Substitutions at the interface between a helical minibinder and an IclR helix-turn-helix protein

The starting design was a minibinder of 76 residues, folded into three helices. It lay with its first two helices against a largely helical surface of the target, an IclR helix-turn-helix domain-containing protein from unclassified Candidatus Kentron. All structures and binding effects described here were computed, and none was tested by experiment.

Target sequence, possibly a single domain of the protein: MSERNMALEKALGILDLLMDHFTEGLTPMEIAKATGMSPPAVTRAIHTLRDTGHAEQMPENGRWRASHELARKATYILQSLDTARRRTEESLARITRT

Starting binder sequence: SEERREIVKRKLKIVLFAAQAYKVYREQGLSPEERKRLRAILGRAMDVLVRLYKENDDFDPDELERYVRRFEEALA

On binder helix 1, Phe17 sat among the target's Met19, Phe22, Ala66, Leu70, Ala71 and Ala74. Binder Gln20 hydrogen bonded to the target backbone at Met19, Asp20, Phe22 and Thr23, and binder Lys13 formed salt bridges with target Asp16 and Asp20. Helix 2 laid Leu38, Ile41 and Leu42 along the target helix bearing Leu78, while its Arg44 paired with target Asp82. From helix 3, Arg70 reached the backbone of target Asp20. Each variant was made from, and compared with, the working design, meaning the best design found up to that point.

With A21M and R70F in place, predicted binding fell. Binder Ala21 had rested against target Ala71, where a long methionine may not have fitted, and phenylalanine could not donate the hydrogen bond made by the Arg70 side chain. The variant could not be placed reliably on the target, so neither explanation could be checked.

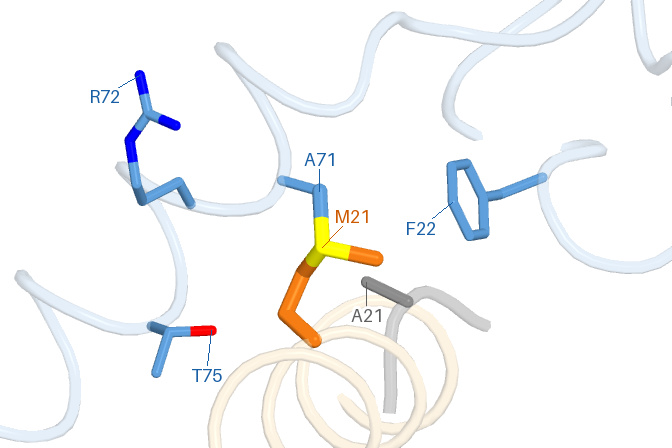
A21M is shown near target Phe22, Ala71, Arg72 and Thr75, with the old side chain in gray, the new one in orange and target residues in blue. Each close-up shows one of several predicted models, with close polar atoms joined by dashes; a bond that most other predictions lack is treated as absent in the text.

F17L and R70E left the modeled hold on the target looser than that of the working design. No dependable complex emerged. Leucine probably filled less of the hydrophobic patch than the ring of binder Phe17 had, and glutamate put a negative charge where Arg70 had donated a hydrogen bond to target Asp20.

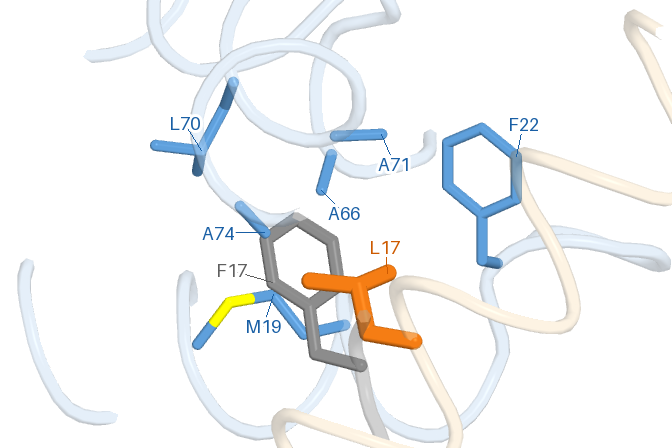
F17L is shown among target Met19, Phe22, Ala66, Leu70, Ala71 and Ala74.

The computed effect of K13N with R44H was to reduce target engagement. Both original residues had paired with target aspartates, and neither neutral asparagine nor mostly uncharged histidine would be expected to replace a salt bridge. The new contacts remained uncertain.

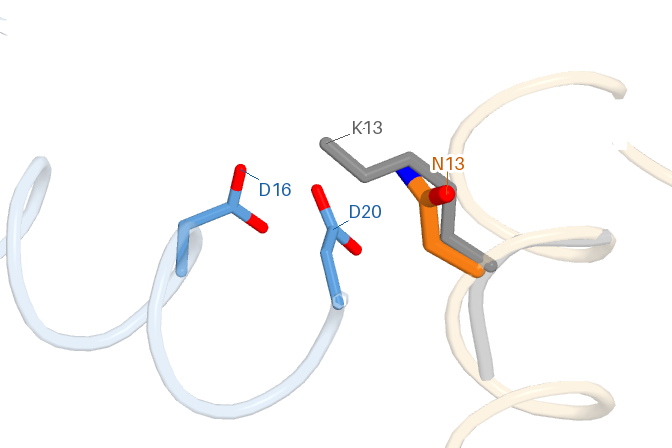
K13N is shown beside target Asp16 and Asp20, with the variant laid onto the earlier design's pose.

Predicted engagement of the target by the F17L, I41V variant waned. Each substitution shrank a hydrophobic side chain, one facing target Met19 and Phe22, the other target Leu78 and Asp82. Poorer packing was a plausible cause, although there was no trustworthy bound structure to show it.

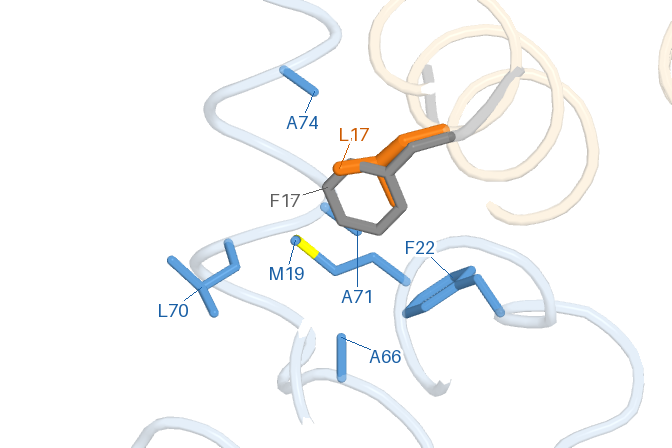
F17L is shown against the target surface that includes Met19, Phe22 and Leu70.

With K13N, Y22H and I41R together, computed binding dropped, and the binder's position became uncertain. Binder Tyr22 had only grazed target Thr75. The other substitutions removed the charge that paired with target Asp16 and Asp20 and introduced one beside the nonpolar target Leu78, but their effects could not be separated.

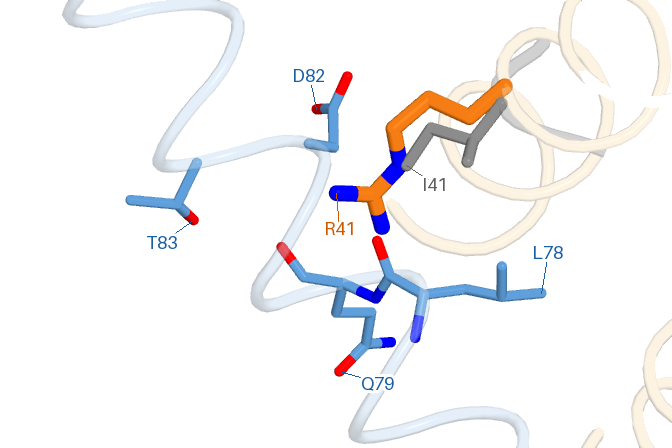
I41R is shown near target Leu78, Gln79, Asp82 and Thr83, with the variant superimposed on the earlier design's pose.

F17L and Q20W loosened the predicted grip and left no well-defined binding arrangement. The amide of binder Gln20 could both donate and accept hydrogen bonds, which suited the exposed target backbone around Phe22. A bulky indole was unlikely to reproduce that fit, though the accompanying loss of the Phe17 ring may also have mattered.

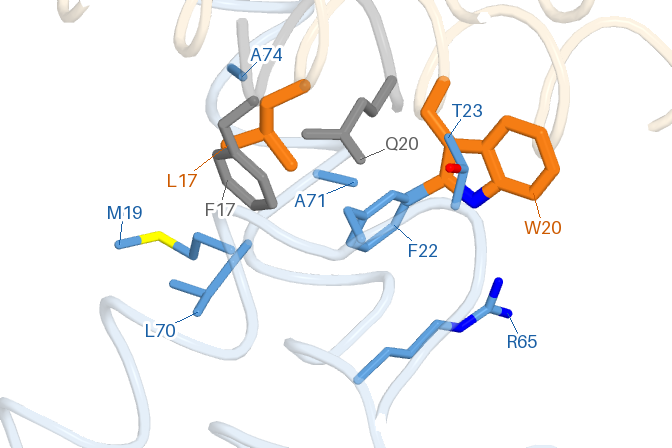
F17L and Q20W are shown with target residues including Met19, Phe22, Thr23 and Arg65.

The effect of A21P with V24I was a reduction in modeled engagement. Binder Ala21 had touched target Ala71, and binder Val24 target Phe22, but their replacements could not be located with confidence. Proline lacks the backbone hydrogen needed within a helix and may have distorted helix 1.

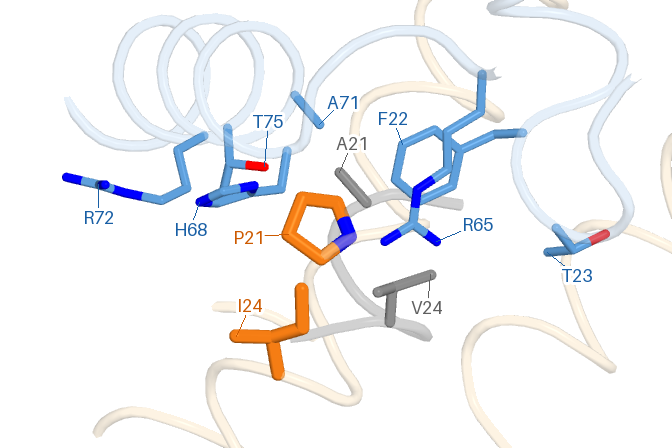
A21P and V24I are shown near target Phe22, Thr23, His68 and Ala71.

Engagement by the K13D, R44Q variant was predicted to weaken. An aspartate in place of binder Lys13 would be expected to repel target Asp16 and Asp20, while glutamine gave up the charge that paired with target Asp82. The modeling offered no secure placement against which to test this reading.

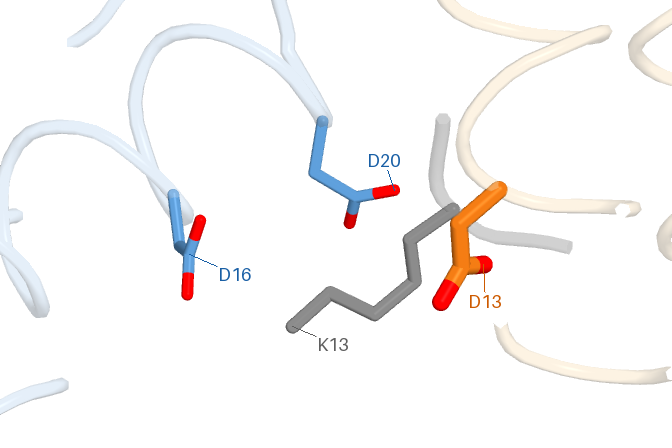
K13D is shown with target Asp16 and Asp20.

With L42V and R70L in place, expected binding declined, again without a convincing complex. Valine, shorter than binder Leu42 and less suited to a helix, may have covered target Leu78 poorly, and the leucine side chain at position 70 could not hydrogen bond to target Asp20. The starting sequence was still the working design.

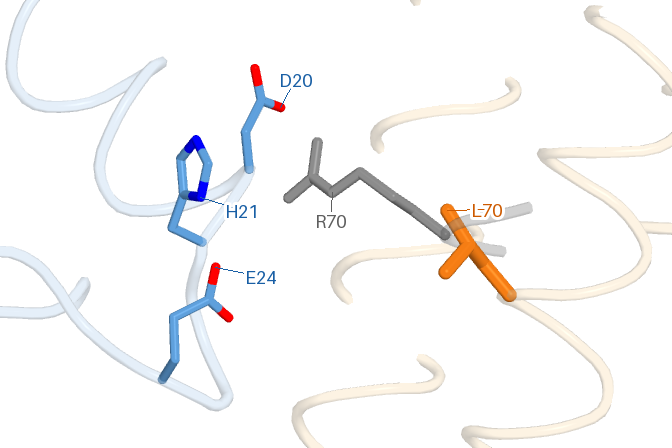
R70L is shown near target Asp20, His21 and Glu24.

I7A and A74F left the predicted hold tighter. Binder position 7 made no persistent contact before or after. At position 74 on helix 3, however, the new phenylalanine reached target Thr23, which alanine had not. This added packing was the likelier source of the gain, although neither substitution was tried alone. Both entered the working design.

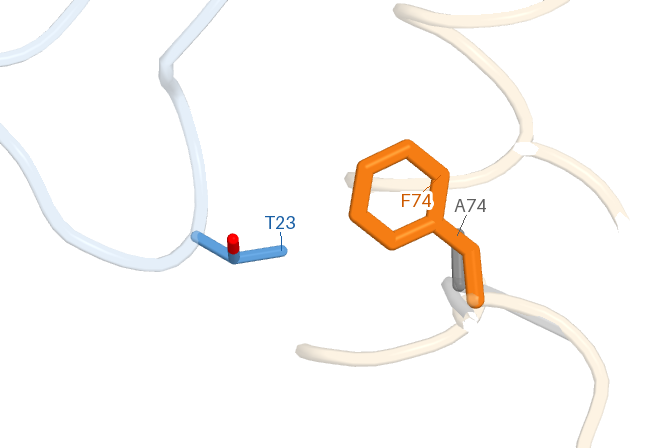
A74F is shown with target Thr23.

The combined effect of F17W, A18M and Q20F was a large reduction in computed engagement, and the variant was discarded. The original residues had met the target's Phe22 patch, Leu78 and the backbone around Thr23, respectively. Enlarging all three may have overcrowded the interface, and phenylalanine offered no substitute for the hydrogen bonds of Gln20. No credible bound arrangement was found.

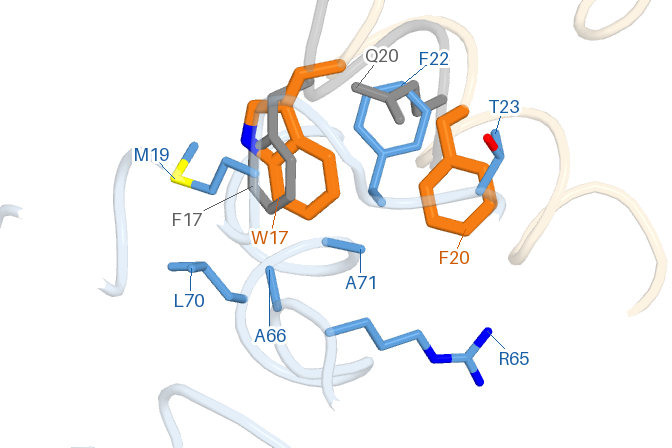
F17W and Q20F are shown among target residues including Met19, Phe22, Thr23 and Leu70.

Modeled engagement by the V15A, V48I variant intensified, and it became the working design. Neither valine had made a lasting contact. Now binder Ala15 lay against target Leu78, and binder Ile48 against target Leu81, Asp82 and Arg85. The binder also shifted, bringing its Ile14 onto target Ala74, Ile77 and Leu78, while its Lys13 lost the salt bridges and its Ala21 left target Ala71. Perhaps the smaller residue allowed a closer approach as the larger one bridged a gap. In this pose, hydrophobic packing apparently outweighed the lost charge pairs.

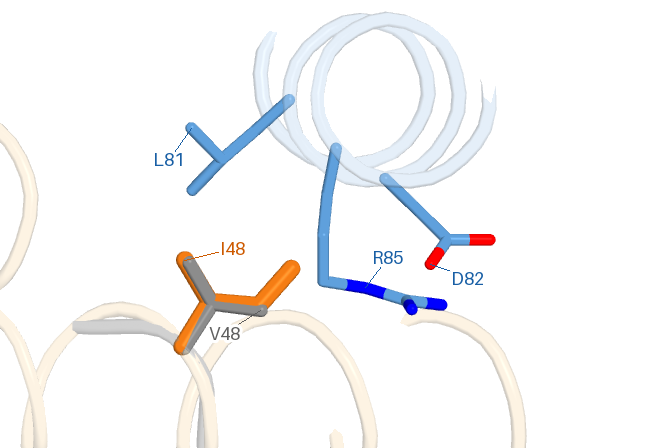
V48I is shown near target Leu81, Asp82 and Arg85, with the old binder laid onto the new pose.

With A21V and Y25S in place, predicted binding fell, and neither was kept. Binder Ala21 now rested on target Phe22, and valine retained that contact while also reaching target Ala71. Binder Tyr25 had both packed against target His68 and hydrogen bonded to it, whereas the short serine made no regular contact. That loss offered the simplest explanation, though valine may have carried a cost of its own.

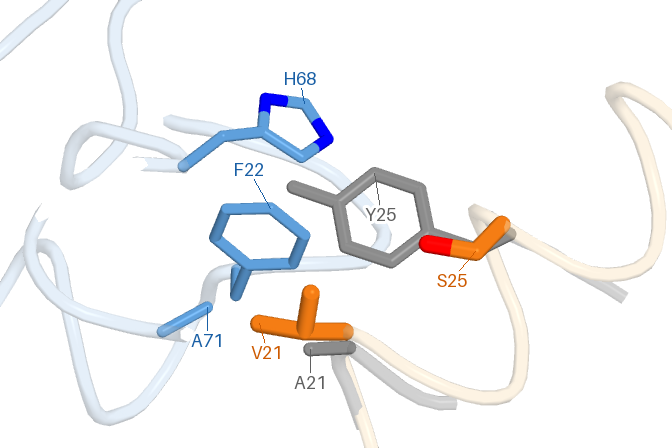
A21V and Y25S are shown with target Phe22, His68 and Ala71.

I14E, A45L and F74R left the modeled hold far looser than that of the working design, with the binder's placement unresolved. Glutamate would have buried a charge where binder Ile14 met the nonpolar target Ala74, Ile77 and Leu78. Leucine might have crowded the spot where binder Ala45 touched target Leu78, and arginine removed the ring lying on target Thr23. Any of these could have contributed.

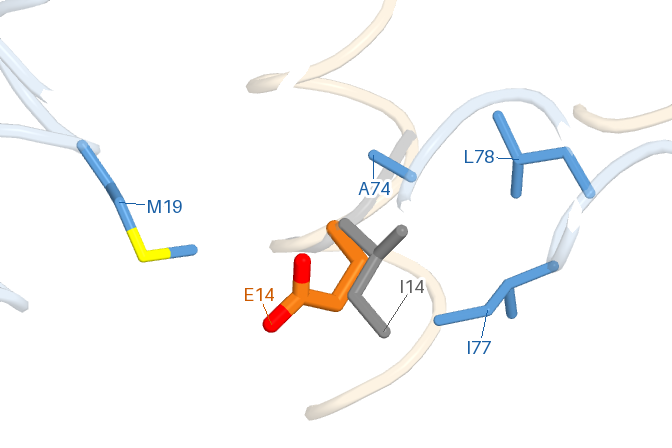
I14E is shown near target Met19, Ala74, Ile77 and Leu78, with the variant overlaid on the earlier design's pose.

The computed effect of I41L with R51E was improved engagement, and both were carried forward. Binder Arg51 had lacked a stable partner, but glutamate formed a salt bridge with target Arg85, suggesting that this edge of the site suited an acidic residue. Binder Leu41 kept its predecessor's contact with target Gln79 and exchanged Thr75 and Leu78 for Asp82. Elsewhere, binder Lys11 came against target Ile77, and binder Ile48 lost touch with Asp82. The new charge pair was an attractive explanation, but it was not isolated.

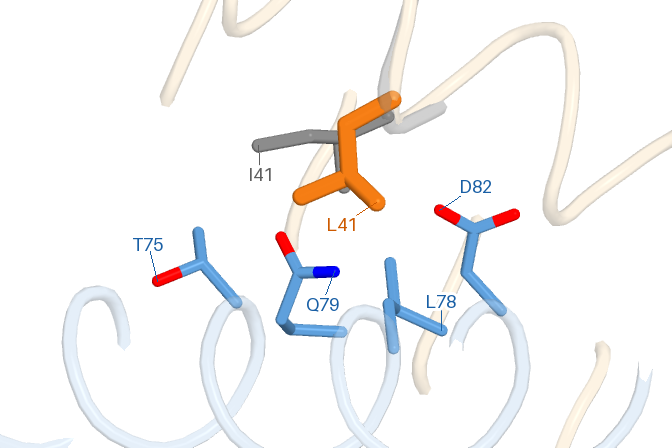
I41L is shown with target Thr75, Leu78, Gln79 and Asp82.

Predicted engagement by the L30I, L38K, L49I variant strengthened, and all three substitutions joined the working design. Binder position 30, in a loop, and position 38, by now out of contact, had no consistent target partner before or after. Binder Ile49 touched target Leu81 as leucine had, while Lys11 lost its contact with target Ile77 and Tyr25 its contact with target Phe22. The contacts did not explain the gain.

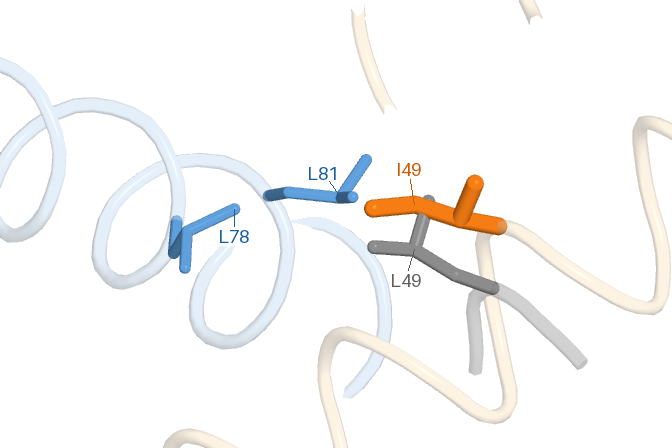
L49I is shown beside target Leu78 and Leu81.

With R4E, D58G and E65A in place, computed binding stayed about level. None of these binder positions engaged the target steadily in either form, which probably accounted for their tolerance of changes in charge. The working design was left unchanged.

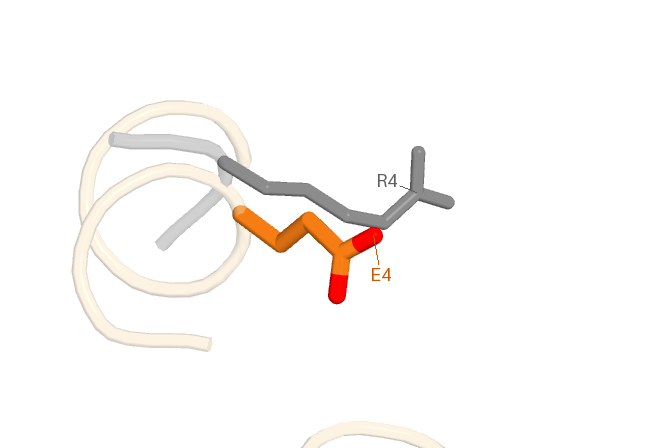
R4E is shown on the binder, with no target residue near enough to be drawn.

I14L and K54L slackened the predicted hold and were not adopted. Binder Leu14 met target Ala74, Ile77 and Leu78 just as isoleucine had, but the neighboring binder Ala15 lost its contact with Leu78. Position 54 stayed clear of the target. Moving the branch point of the side chain at position 14 may have disturbed the close fit of helix 1.

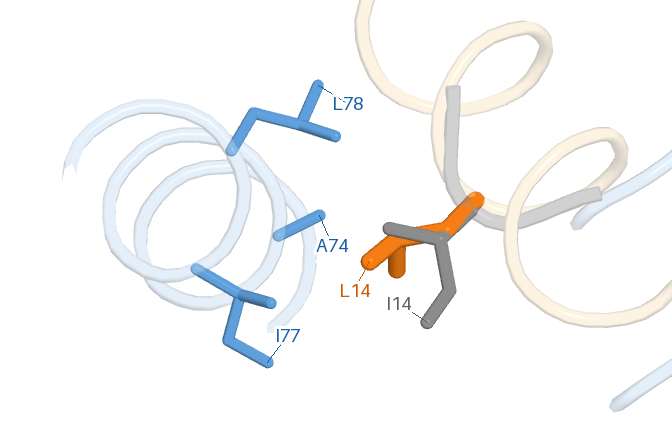
I14L is shown with target Ala74, Ile77 and Leu78.

The effect of I14L with D57P was reduced engagement in the model, so the working design stood. Binder position 57 lay in a loop without sustained target contact. Leucine again kept the partners of Ile14, and Ala15 again parted from target Leu78. The same result with a different companion substitution pointed toward I14L as the cause, without proving it.

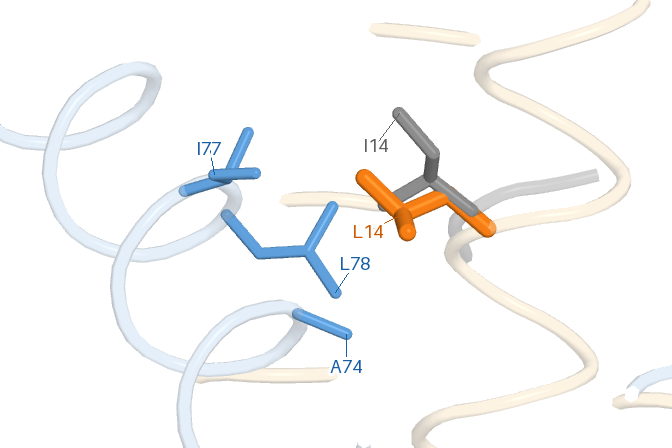
I14L is shown in the variant that also carried D57P, beside target Ala74, Ile77 and Leu78.

The best design overall carried I7A, V15A, L30I, L38K, I41L, V48I, L49I, R51E and A74F. It was predicted to bind far better than the starting design, and its interface was modeled with confidence.

Final binder sequence: SEERREAVKRKLKIALFAAQAYKVYREQGISPEERKRKRALLGRAMDIIVELYKENDDFDPDELERYVRRFEEFLA

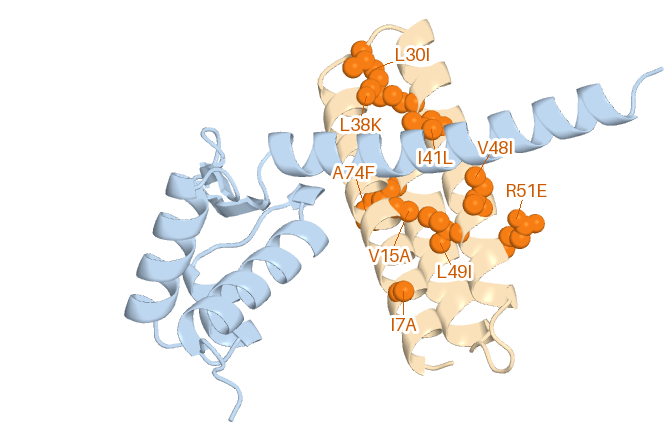
The whole final complex is shown with the target in pale blue, the binder in pale orange and the side chains that differ from the start as orange spheres.

Taken together, the predictions favored closely fitted hydrophobic packing bordered by specific polar contacts. On binder helix 1, this meant phenylalanine at 17 for the patch around target Met19 and Phe22, glutamine at 20 for the adjoining target backbone, and tyrosine at 25 for target His68. Isoleucine at 14 and a small alanine at 15 suited the surface around target Leu78. Binder Ala21 and Val24 covered target Phe22, while Lys23 and a phenylalanine at 74 on helix 3 lay against target Thr23. On helix 2, the favored design presented aliphatic Leu41, Ala45, Ile48 and Ile49 to the target stretch from Leu78 to Arg85, with a positive residue at 44 for target Asp82 and a negative one at 51 for target Arg85. The salt bridges of binder Lys13 appeared dispensable once the pose had shifted.

The predictions disfavored variants that shrank or enlarged binder Phe17, put an aromatic ring in place of Gln20, replaced Ala21 with a larger residue or proline, shortened Tyr25, removed the charge of Arg44, or exchanged Ile14 for glutamate or even leucine. Because every variant combined substitutions, these preferences were inferences, best supported where they recurred, at binder positions 14, 17, 20 and 21.